The target was a ferredoxin from Acidobacteriota, one of a family of small iron-sulfur electron carriers. Its site was a patch of short strands and adjoining loops, with a largely nonpolar middle and charged residues at the edges. The structures and all effects on binding described here came from prediction, with nothing measured at the bench.

The target sequence: MPGAFRFAGVMALVRVAAAADLGADSVLEVLVGDTPYAICNVGGKITALYGICPHRGGPLGQGAIAGQNVLCPWHAWEWNCATGVNDMDPSKKVAVCDLKIEGGEILLSLPD

The starting antibody Fv: VH: EVQLVESGGGLVKPGGSLKLSCAASGFEFNKFSFSWVRQTPEKRLEWVAMINPRGSISYYPDSVKGRFTISRDNAKNTLYLQMSSLRSEDTAMYYCARDHPEPGFDYWGQGTLVTVSS VL: DIQMTQSPASQSASLGESVTITCLASQTIGDDVAWYQQKPGKSPQLLIYATDDLYDGVPSRFSGSGSGTKFSFKISSLQAEDFVSYYCQQDLWLKYTFGGGTKLEIK

Co-folded model of the target and the binder:
């Protein structure tokens, strides 16, 4: 099943931001309920990660873009915006969230 | 063996400039963030600059912002600190320090002394 | 800015005793505290990170504890080489702030 991360649940699209509000090479924190997500724009490619840094819980969406990575604002750990893989240790990963852009809006694909 | 060797310190008059270097060896330099940390004559430690592994992002405390610029050359495994508009309170031993993957600075150089005096 | 108030500034003790050094943060910083040892004429050396994790090769007589705003560093069973200077440091939000240091002297 291409693009799906769950086979047993129902996924819903949740509008989180306008794509125009996310400039090139920037990151935006969005909340769905109490859950934060980091929405990254790297060279015009928009991706989404779970917004809690695996290192110590820092808010990835409040960080900065460094090349292909988001830099956590707490301790500068870097995570690839497309794959979620840590820049220094490939055994460490933050979860990637599927999204789509419809009518200029960023929609996250989240479990219902 | 990890080595960090600072150079470029010296005596300079207020308002002057210096460029410090830190030569790194024994590890993959381009995988680490680095900082410059200074120690005053009163033995206080003060962080003065940080740079990420690719050199695309740097941070400074307000005390040196606009006067100091951290940079790195990953091809030469070298960290730099360009200091300008130097003041007497900038007199210190300047260390380059490697960021530990868990927080903290796990390797420090020997330091290079900067003295700012008329 | 986050200030780290380290106490005491100096402390006398005898071989085999235990000492505790404290740092107070001006605001809550979680568990993002490191402790360093500095021998005369040398650069600082990392002993403890993340409040209570020993850096590789550091003897178990060194320990750390605390949370929020109050952090402690303890040396149990003091050895002769331990009578040097110690610093705390926080690094939350990439704002590296050091305590003022503690010089440990032999009685």
């Amino acid at each position: 099943m291409p693009g799906a991360f769950r086979f047993a649940g129902v996924m819903a699209l949740v509008r989180v931001a306008a794509a125009a509000d996310l400039g090139a090479d920037s990151v935006l924190e969005v909340l769905v309920g109490d859950t934060p997500y980091a929405i990254c724009n790297v060279g015009g490619k928009i991706t989404a990660l779970y917004g809690i840094c695996p290192h110590r819980g820092g808010p990835l969406g409040q960080g900065a873009i460094a090349g292909q990575n988001v830099l956590c604002p707490w301790h500068a750990w870097e995570w690839n915006c497309a794959t979620g893989v840590n820049d220094m240790d490939p055994s460490k990963k933050v979860a990637v969230c599927d999204l789509k852009i419809e009518g200029g809006e960023i929609l996250l694909s989240l479990p219902d | 063996e990890v080595q960090l060797v600072e150079s470029g310190g010296g005596l300079v008059k207020p308002g002057g400039s210096l460029k410090l270097s830190c030569a790194a060896s024994g590890f993959e330099f381009n995988k680490f963030s680095f900082s410059w940390v200074r120690q005053t004559p009163e033995k206080r430690l003060e962080w003065v600059a940080m740079i990420n592994p690719r050199g695309s992002i740097s941070y400074y405390p307000d005390s040196v912002k606009g006067r100091f610029t951290i940079s790195r050359d990953n091809a030469k495994n070298t960290l730099y600190l360009q200091m300008s508009s130097l003041r007497s309170e900038d007199t210190a031993m300047y260390y380059c320090a490697r960021d530990h993957p868990e927080p903290g600075f796990d390797y420090w150089g020997q330091g290079t002394l900067v003295t700012v005096s008329s | 800015d986050i200030q780290m108030t380290q106490s005491p500034a100096s402390q006398s003790a005898s071989l085999g005793e235990s000492v505790t050094i404290t740092c107070l943060a001006s605001q809550t910083i979680g568990d993002d505290v490191a402790w360093y040892q500095q021998k005369p004429g040398k650069s600082p050396q990392l002993l403890i990170y993340a409040t209570d994790d020993l850096y590789d090769g550091v003897p178990s007589r060194f320990s750390g504890s605390g949370s929020g705003t109050k952090f402690s560093f303890k040396i149990s069973s003091l050895q002769a080489e331990d009578f040097v200077s110690y610093y705390c440091q926080q690094d939350l939000w990439l704002k590296y702030t050091f305590g003022g240091g503690t010089k440990l002297e032999i009685k």

Numbering runs sequentially along each chain, and binder residues are labelled VH or VL. At the start, VH Asn52 and Ile57 lay against target Leu71, while VH Arg54 formed salt bridges with target Glu78 and Asp87. VH Pro101 hydrogen-bonded through its backbone to target Trp77, and VH Glu102 engaged target His55 and Arg56. VL Asp32 hydrogen-bonded to target His75, and VL residues 92 to 94 gathered around target Trp74. Each trial was built on the best design so far, the template.

The first trial combined VL D91N and W93T, and the prediction was that they weakened binding. In CDR-L3, Asp91 had only grazed target Trp74 and His75, but Trp93 had covered target Pro59, Pro73 and Trp74 and shared a backbone hydrogen bond with Trp74. The variant could not be placed reliably. Losing the broad indole surface was a plausible cause, though the two swaps were not separated.

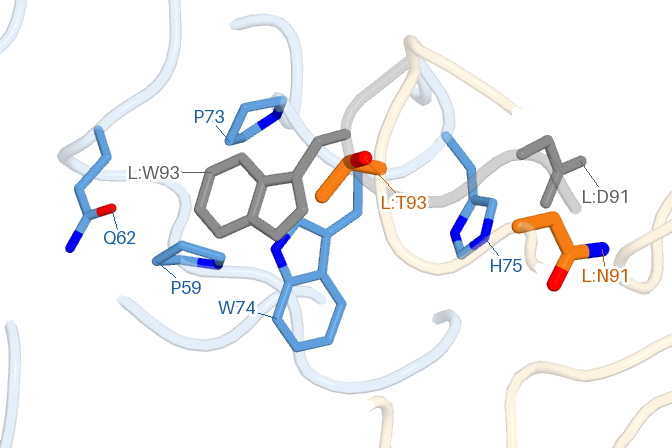
VL W93T and D91N near target Pro59, Pro73, Trp74 and His75, with old side chains gray, new ones orange and target residues blue. These views use one predicted model apiece and draw its polar contacts as dashes; the text counts only contacts that most of the models share.

Trial 2, VH N52Y with VL D53Q, was classed as reducing predicted affinity. Asn52 in CDR-H2 had rested on target Leu71, whereas Asp53 in CDR-L2 had no lasting contact. No dependable binding mode emerged, and I suspected that tyrosine was too bulky for the space beside Leu71.

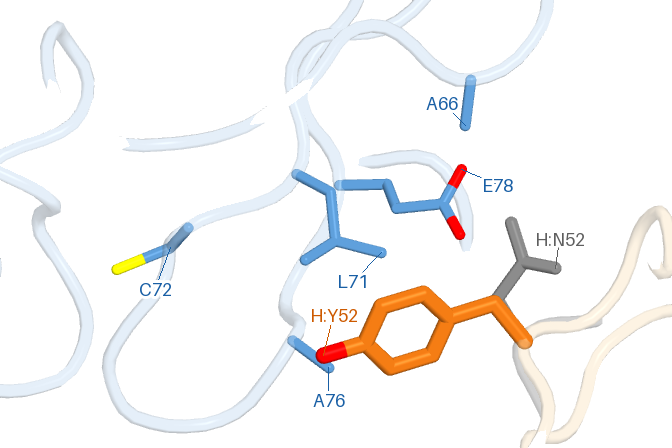
VH N52Y, overlaid on the earlier design's pose, near target Ala66, Leu71 and Glu78.

In trial 3, VL W93G alone made for a worse predicted binder, again without a settled position on the target. Glycine removed the whole side chain that had covered target Pro59, Pro73 and Trp74, suggesting that the starting design relied on that packing.

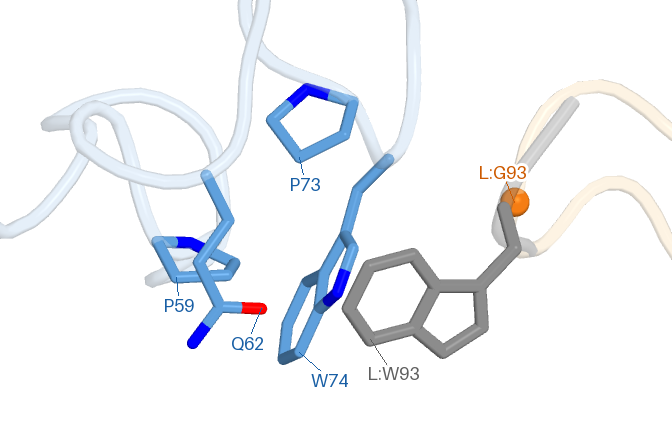
VL W93G beside target Pro59, Gln62, Pro73 and Trp74.

Trial 4 paired VH S56Y with VL W93G, and the computed verdict on binding was favorable. Ser56 in CDR-H2 had just brushed target Ala66, whereas tyrosine lay across Ala66 and Gly67, where minimal side chains leave room for a flat ring. VL Gly93 kept the backbone hydrogen bond to target Trp74. VH His100 also came to pack against target His75 and Ala76 and bond to the His75 backbone. Since W93G alone had lost ground, the recovery pointed to Tyr56, at least in this background. Both swaps entered the template.

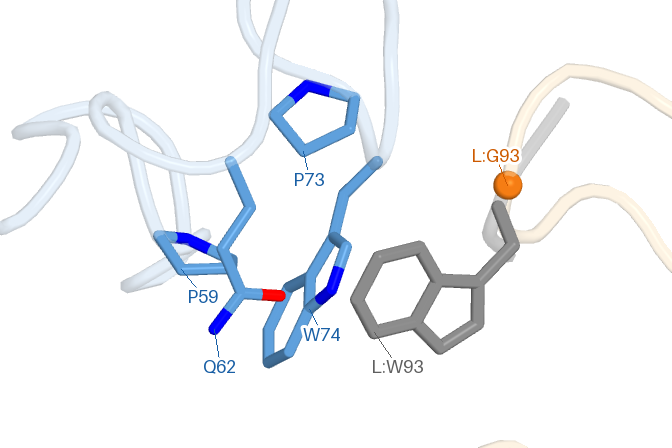
VL W93G, as modelled in this trial, beside target Pro59, Pro73 and Trp74.

With VH N52R and Y56F in trial 5, predicted affinity fell steeply. In the new template, Asn52 hydrogen-bonded to target Glu78 and Tyr56 covered target Ala66 and Gly67, but the variant had no trustworthy pose. Arginine might have looked a natural partner for Glu78, yet its length may not have fitted. The loss of the tyrosine hydroxyl could also have mattered.

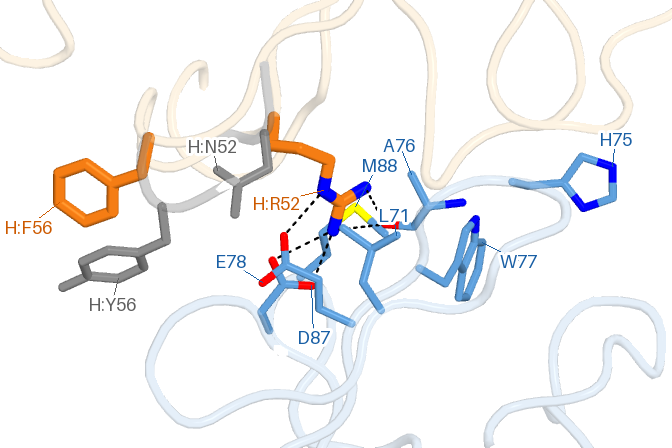
VH N52R and Y56F with target residues including Leu71, Glu78 and Asp87.

For trial 6, VH R54Y with VL D31W, the expectation was much weaker binding. Arg54 had formed a salt bridge with target Asp87, and Asp31 in CDR-L1 another with target Arg56. The variant found no convincing placement, probably because neutral aromatics could replace neither charge pair.

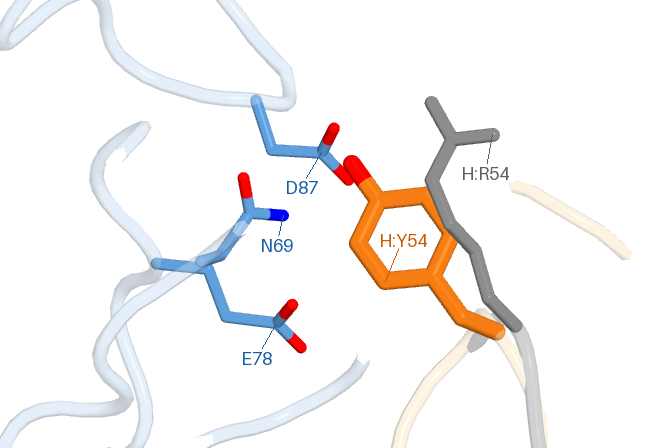
VH R54Y, overlaid on the earlier design's pose, near target Asn69, Glu78 and Asp87.

Trial 7 brought together VH P53A, VL D32Y and VL L92Y, a set classed as strongly affinity-reducing in the prediction. Pro53 had hardly reached target Glu78, and Leu92 had leaned on target Trp74. Asp32 had done more, pairing with target Arg56 while bonding to and packing against target His75. With no reliable complex to inspect, I took the lost carboxylate as the likeliest of the three explanations.

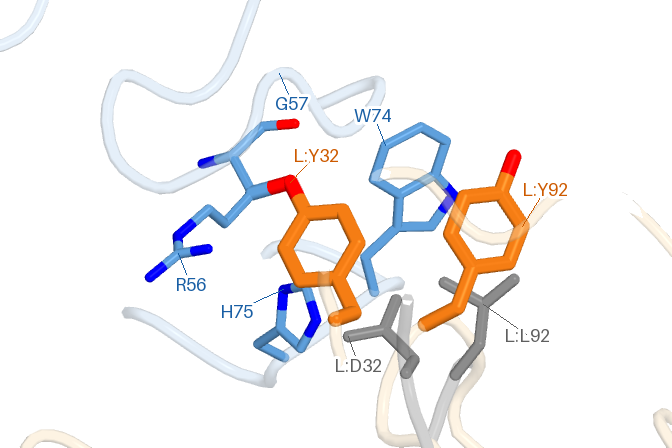
VL D32Y and L92Y near target Arg56, Trp74 and His75.

In trial 8, VL D32Q and A50S made for a far poorer binder in the model, which could not dock it with confidence. Ala50 in CDR-L2 had only skimmed target Arg56. Glutamine can still hydrogen-bond but lacks the charge of Asp32, so the result again suggested that Arg56 needed an acidic partner.

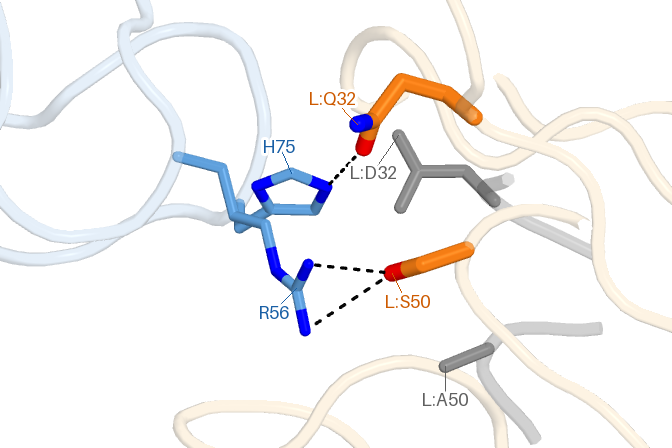
VL D32Q and A50S beside target Arg56 and His75.

Trial 9 combined VH R54F, VH Y56F and VL L94V, and the predicted verdict was strongly unfavorable. The swaps removed the charge facing target Asp87, took the hydroxyl off the ring over target Ala66 and Gly67, and shortened a side chain packed against target Pro73, His75 and Ala76. The pose was left uncertain, and any of these could have contributed.

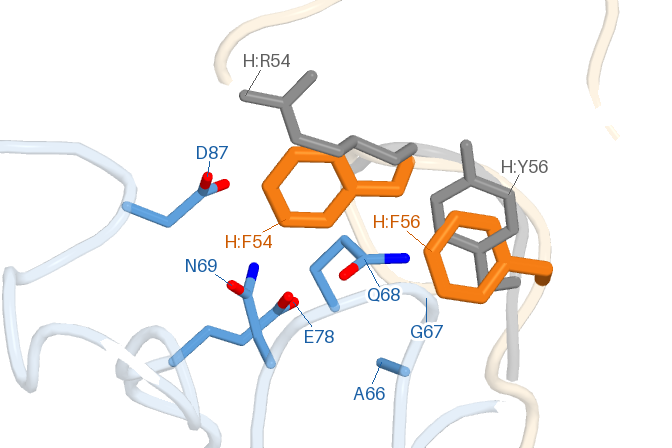
VH Y56F and R54F, overlaid on the earlier design's pose, near target Ala66, Gly67, Glu78 and Asp87.

With VH P53K and P103G in trial 10, predicted affinity rose. Where Pro53 had made only glancing contact with target Glu78, lysine formed a salt bridge with target Asp87 and lay along target Met88, a good use of its charged tip and aliphatic stem. Position 103 in CDR-H3 had no consistent contact either way, although glycine may have loosened the loop.

The interface also shifted. VH Arg54 gave up Asp87 and VH His100 released target His75, while VH Asn52 and Ile57 regained target Leu71 and VH Pro101 recovered its backbone bond to target Trp77. Both swaps were carried forward, their shares of the gain unresolved.

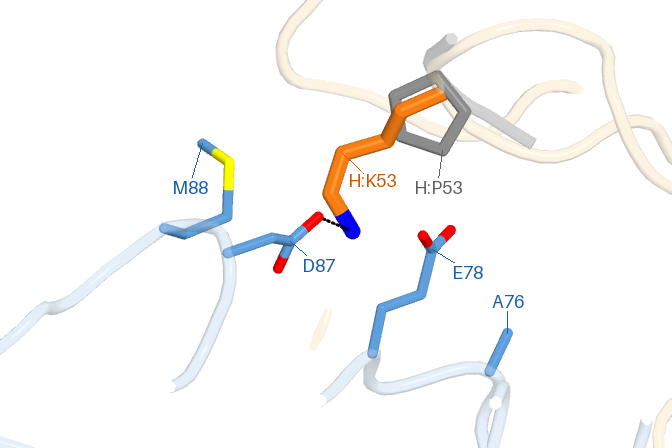
VH P53K with target Ala76, Glu78, Asp87 and Met88.

Trial 11, VH K31I with N52F, was expected to weaken binding greatly. Lys31 in CDR-H1 had rested against target Met88, and Asn52 had both touched target Leu71 and bonded to target Glu78. No credible pose remained. Phenylalanine could not supply that hydrogen bond and, like the earlier replacements at 52, may have been too large.

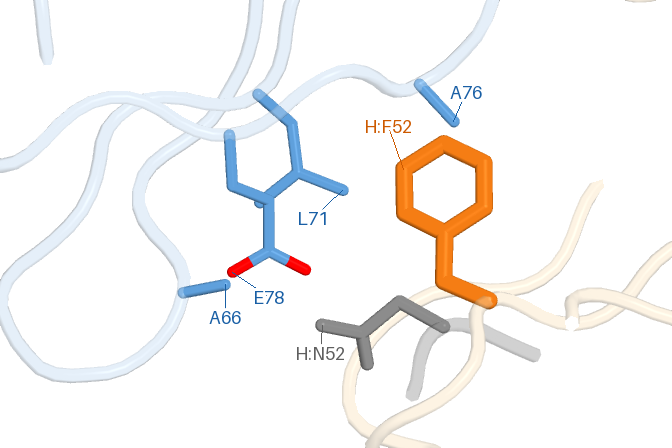
VH N52F among target Ala66, Leu71, Ala76 and Glu78.

The single swap of trial 12, VL D91T, was classed as enhancing predicted affinity and joined the template. Threonine, like aspartate, only grazed target Trp74 and His75. The gains lay elsewhere, with VH Ile57 packing against target Ala64 and VH Glu102 against target His55. The effect seemed indirect, and local contacts did not explain it.

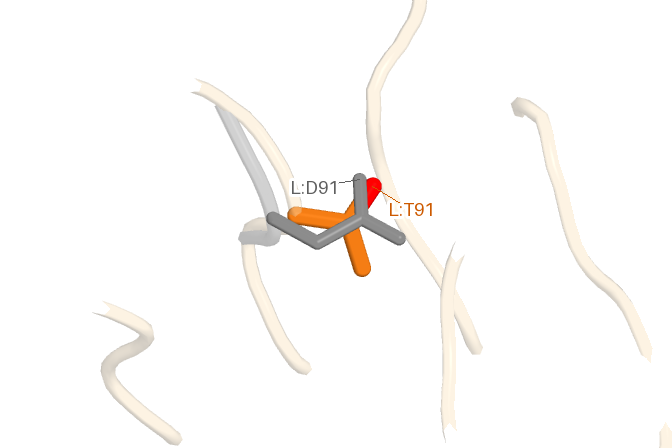
VL D91T, with no target residue close enough to be drawn.

In trial 13, VH S33V, VH I57V and VL L94F made for a better predicted binder. Val33 in CDR-H1 just reached target Ala76, where serine had made no regular contact. Val57 kept target Ala64 and Ala66 but let go of Ile65 and Leu71. Phe94 picked up Leu71 and kept target Pro73 and Ala76, giving up the leucine's packing on Trp74 and His75. The larger ring may have filled space that the smaller valine left. All three were kept, and none could be credited alone.

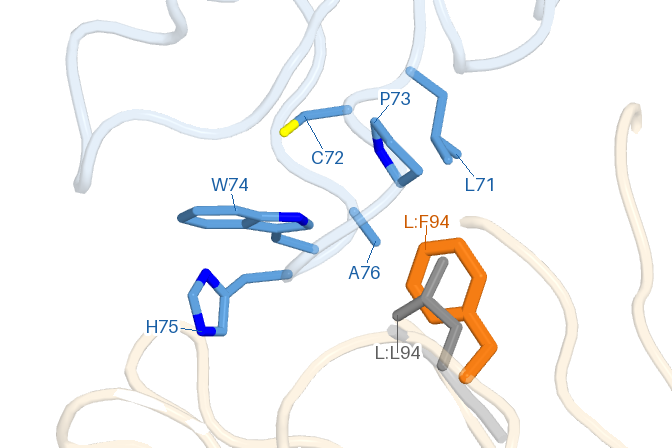
VL L94F beside target Leu71, Pro73, Trp74, His75 and Ala76.

For trial 14, VH N52K, VH E102R and VL D32E, the computed verdict was heavily unfavorable, with no secure placement. Lysine lengthened the residue beside target Leu71 and Glu78, and glutamate lengthened the acid serving target Arg56 and His75. Glu102 had bonded to target His55 and made a backbone hydrogen bond with Arg56, so arginine there probably brought like charges together.

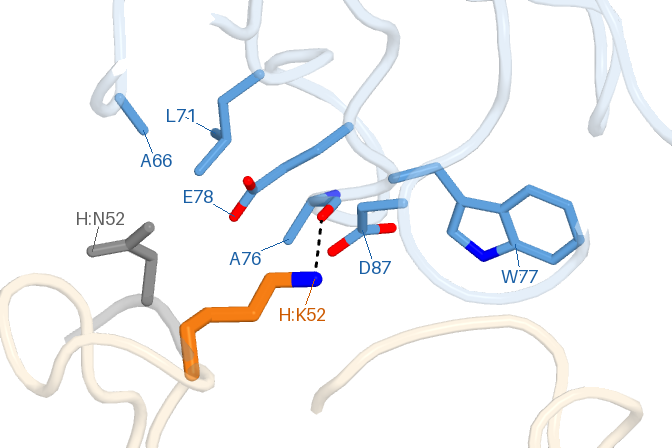
VH N52K near target Leu71, Glu78 and Asp87.

With VH P101R and VL D32E in trial 15, predicted affinity fell. Arg101 kept the backbone bond to target Trp77 but traded the proline's packing on that residue for contact with target Met88. Glu32 kept the salt bridge to target Arg56 and the hydrogen bond to target His75, yet no longer packed against the histidine. Either loss of close fit could have been responsible. Because this variant held a pose, D32E alone seemed unlikely to explain the previous trial.

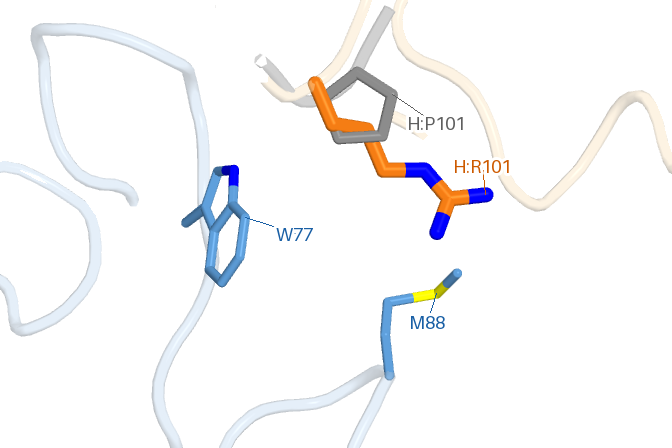
VH P101R beside target Trp77 and Met88.

The best design overall came from trial 13, with a confidently modelled interface and far better predicted binding than the start. It carried VH S33V, P53K, Y56 from S56Y, I57V and P103G, together with VL D91T, W93G and L94F.

Its sequence: VH: EVQLVESGGGLVKPGGSLKLSCAASGFEFNKFVFSWVRQTPEKRLEWVAMINKRGYVSYYPDSVKGRFTISRDNAKNTLYLQMSSLRSEDTAMYYCARDHPEGGFDYWGQGTLVTVSS VL: DIQMTQSPASQSASLGESVTITCLASQTIGDDVAWYQQKPGKSPQLLIYATDDLYDGVPSRFSGSGSGTKFSFKISSLQAEDFVSYYCQQTLGFKYTFGGGTKLEIK

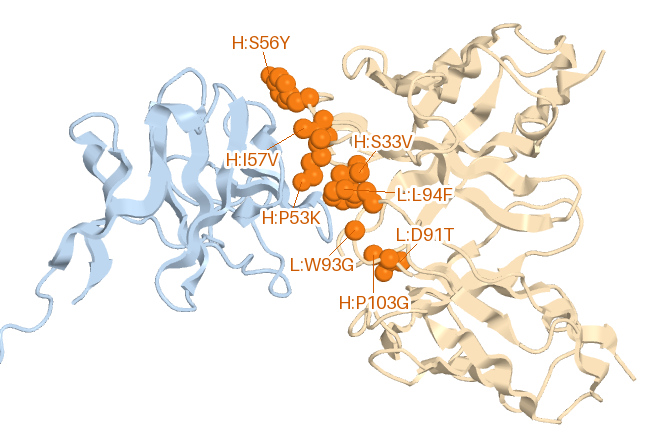
The final complex, with the target pale blue, the binder pale orange and side chains that differ from the start as orange spheres.

For this target, the predictions favored nonpolar cover in the middle and matched charges at the edges. The cover came from tyrosine at VH 56 over target Ala66 and Gly67, a compact aliphatic residue at VH 57, and phenylalanine at VL 94 against target Leu71, Pro73 and Ala76. VH Pro101 suited target Trp77, while VL Leu92 and the backbone at VL 93 held target Trp74. Glycine at 93 succeeded only alongside VH Tyr56, and neutral threonine was preferred at VL 91.

At the edges, the models favored a basic residue facing target Asp87, finally VH Lys53, which shared target Met88 with VH Lys31. They kept acids at VL 32 and VH 102 for target His55, Arg56 and His75, and a small asparagine at VH 52 for target Glu78. They argued against enlarging VH 52, replacing VL Asp32, exchanging salt-bridging residues for aromatics, or putting arginine at VH 101 or 102, though each of those swaps was tried only in combination with others.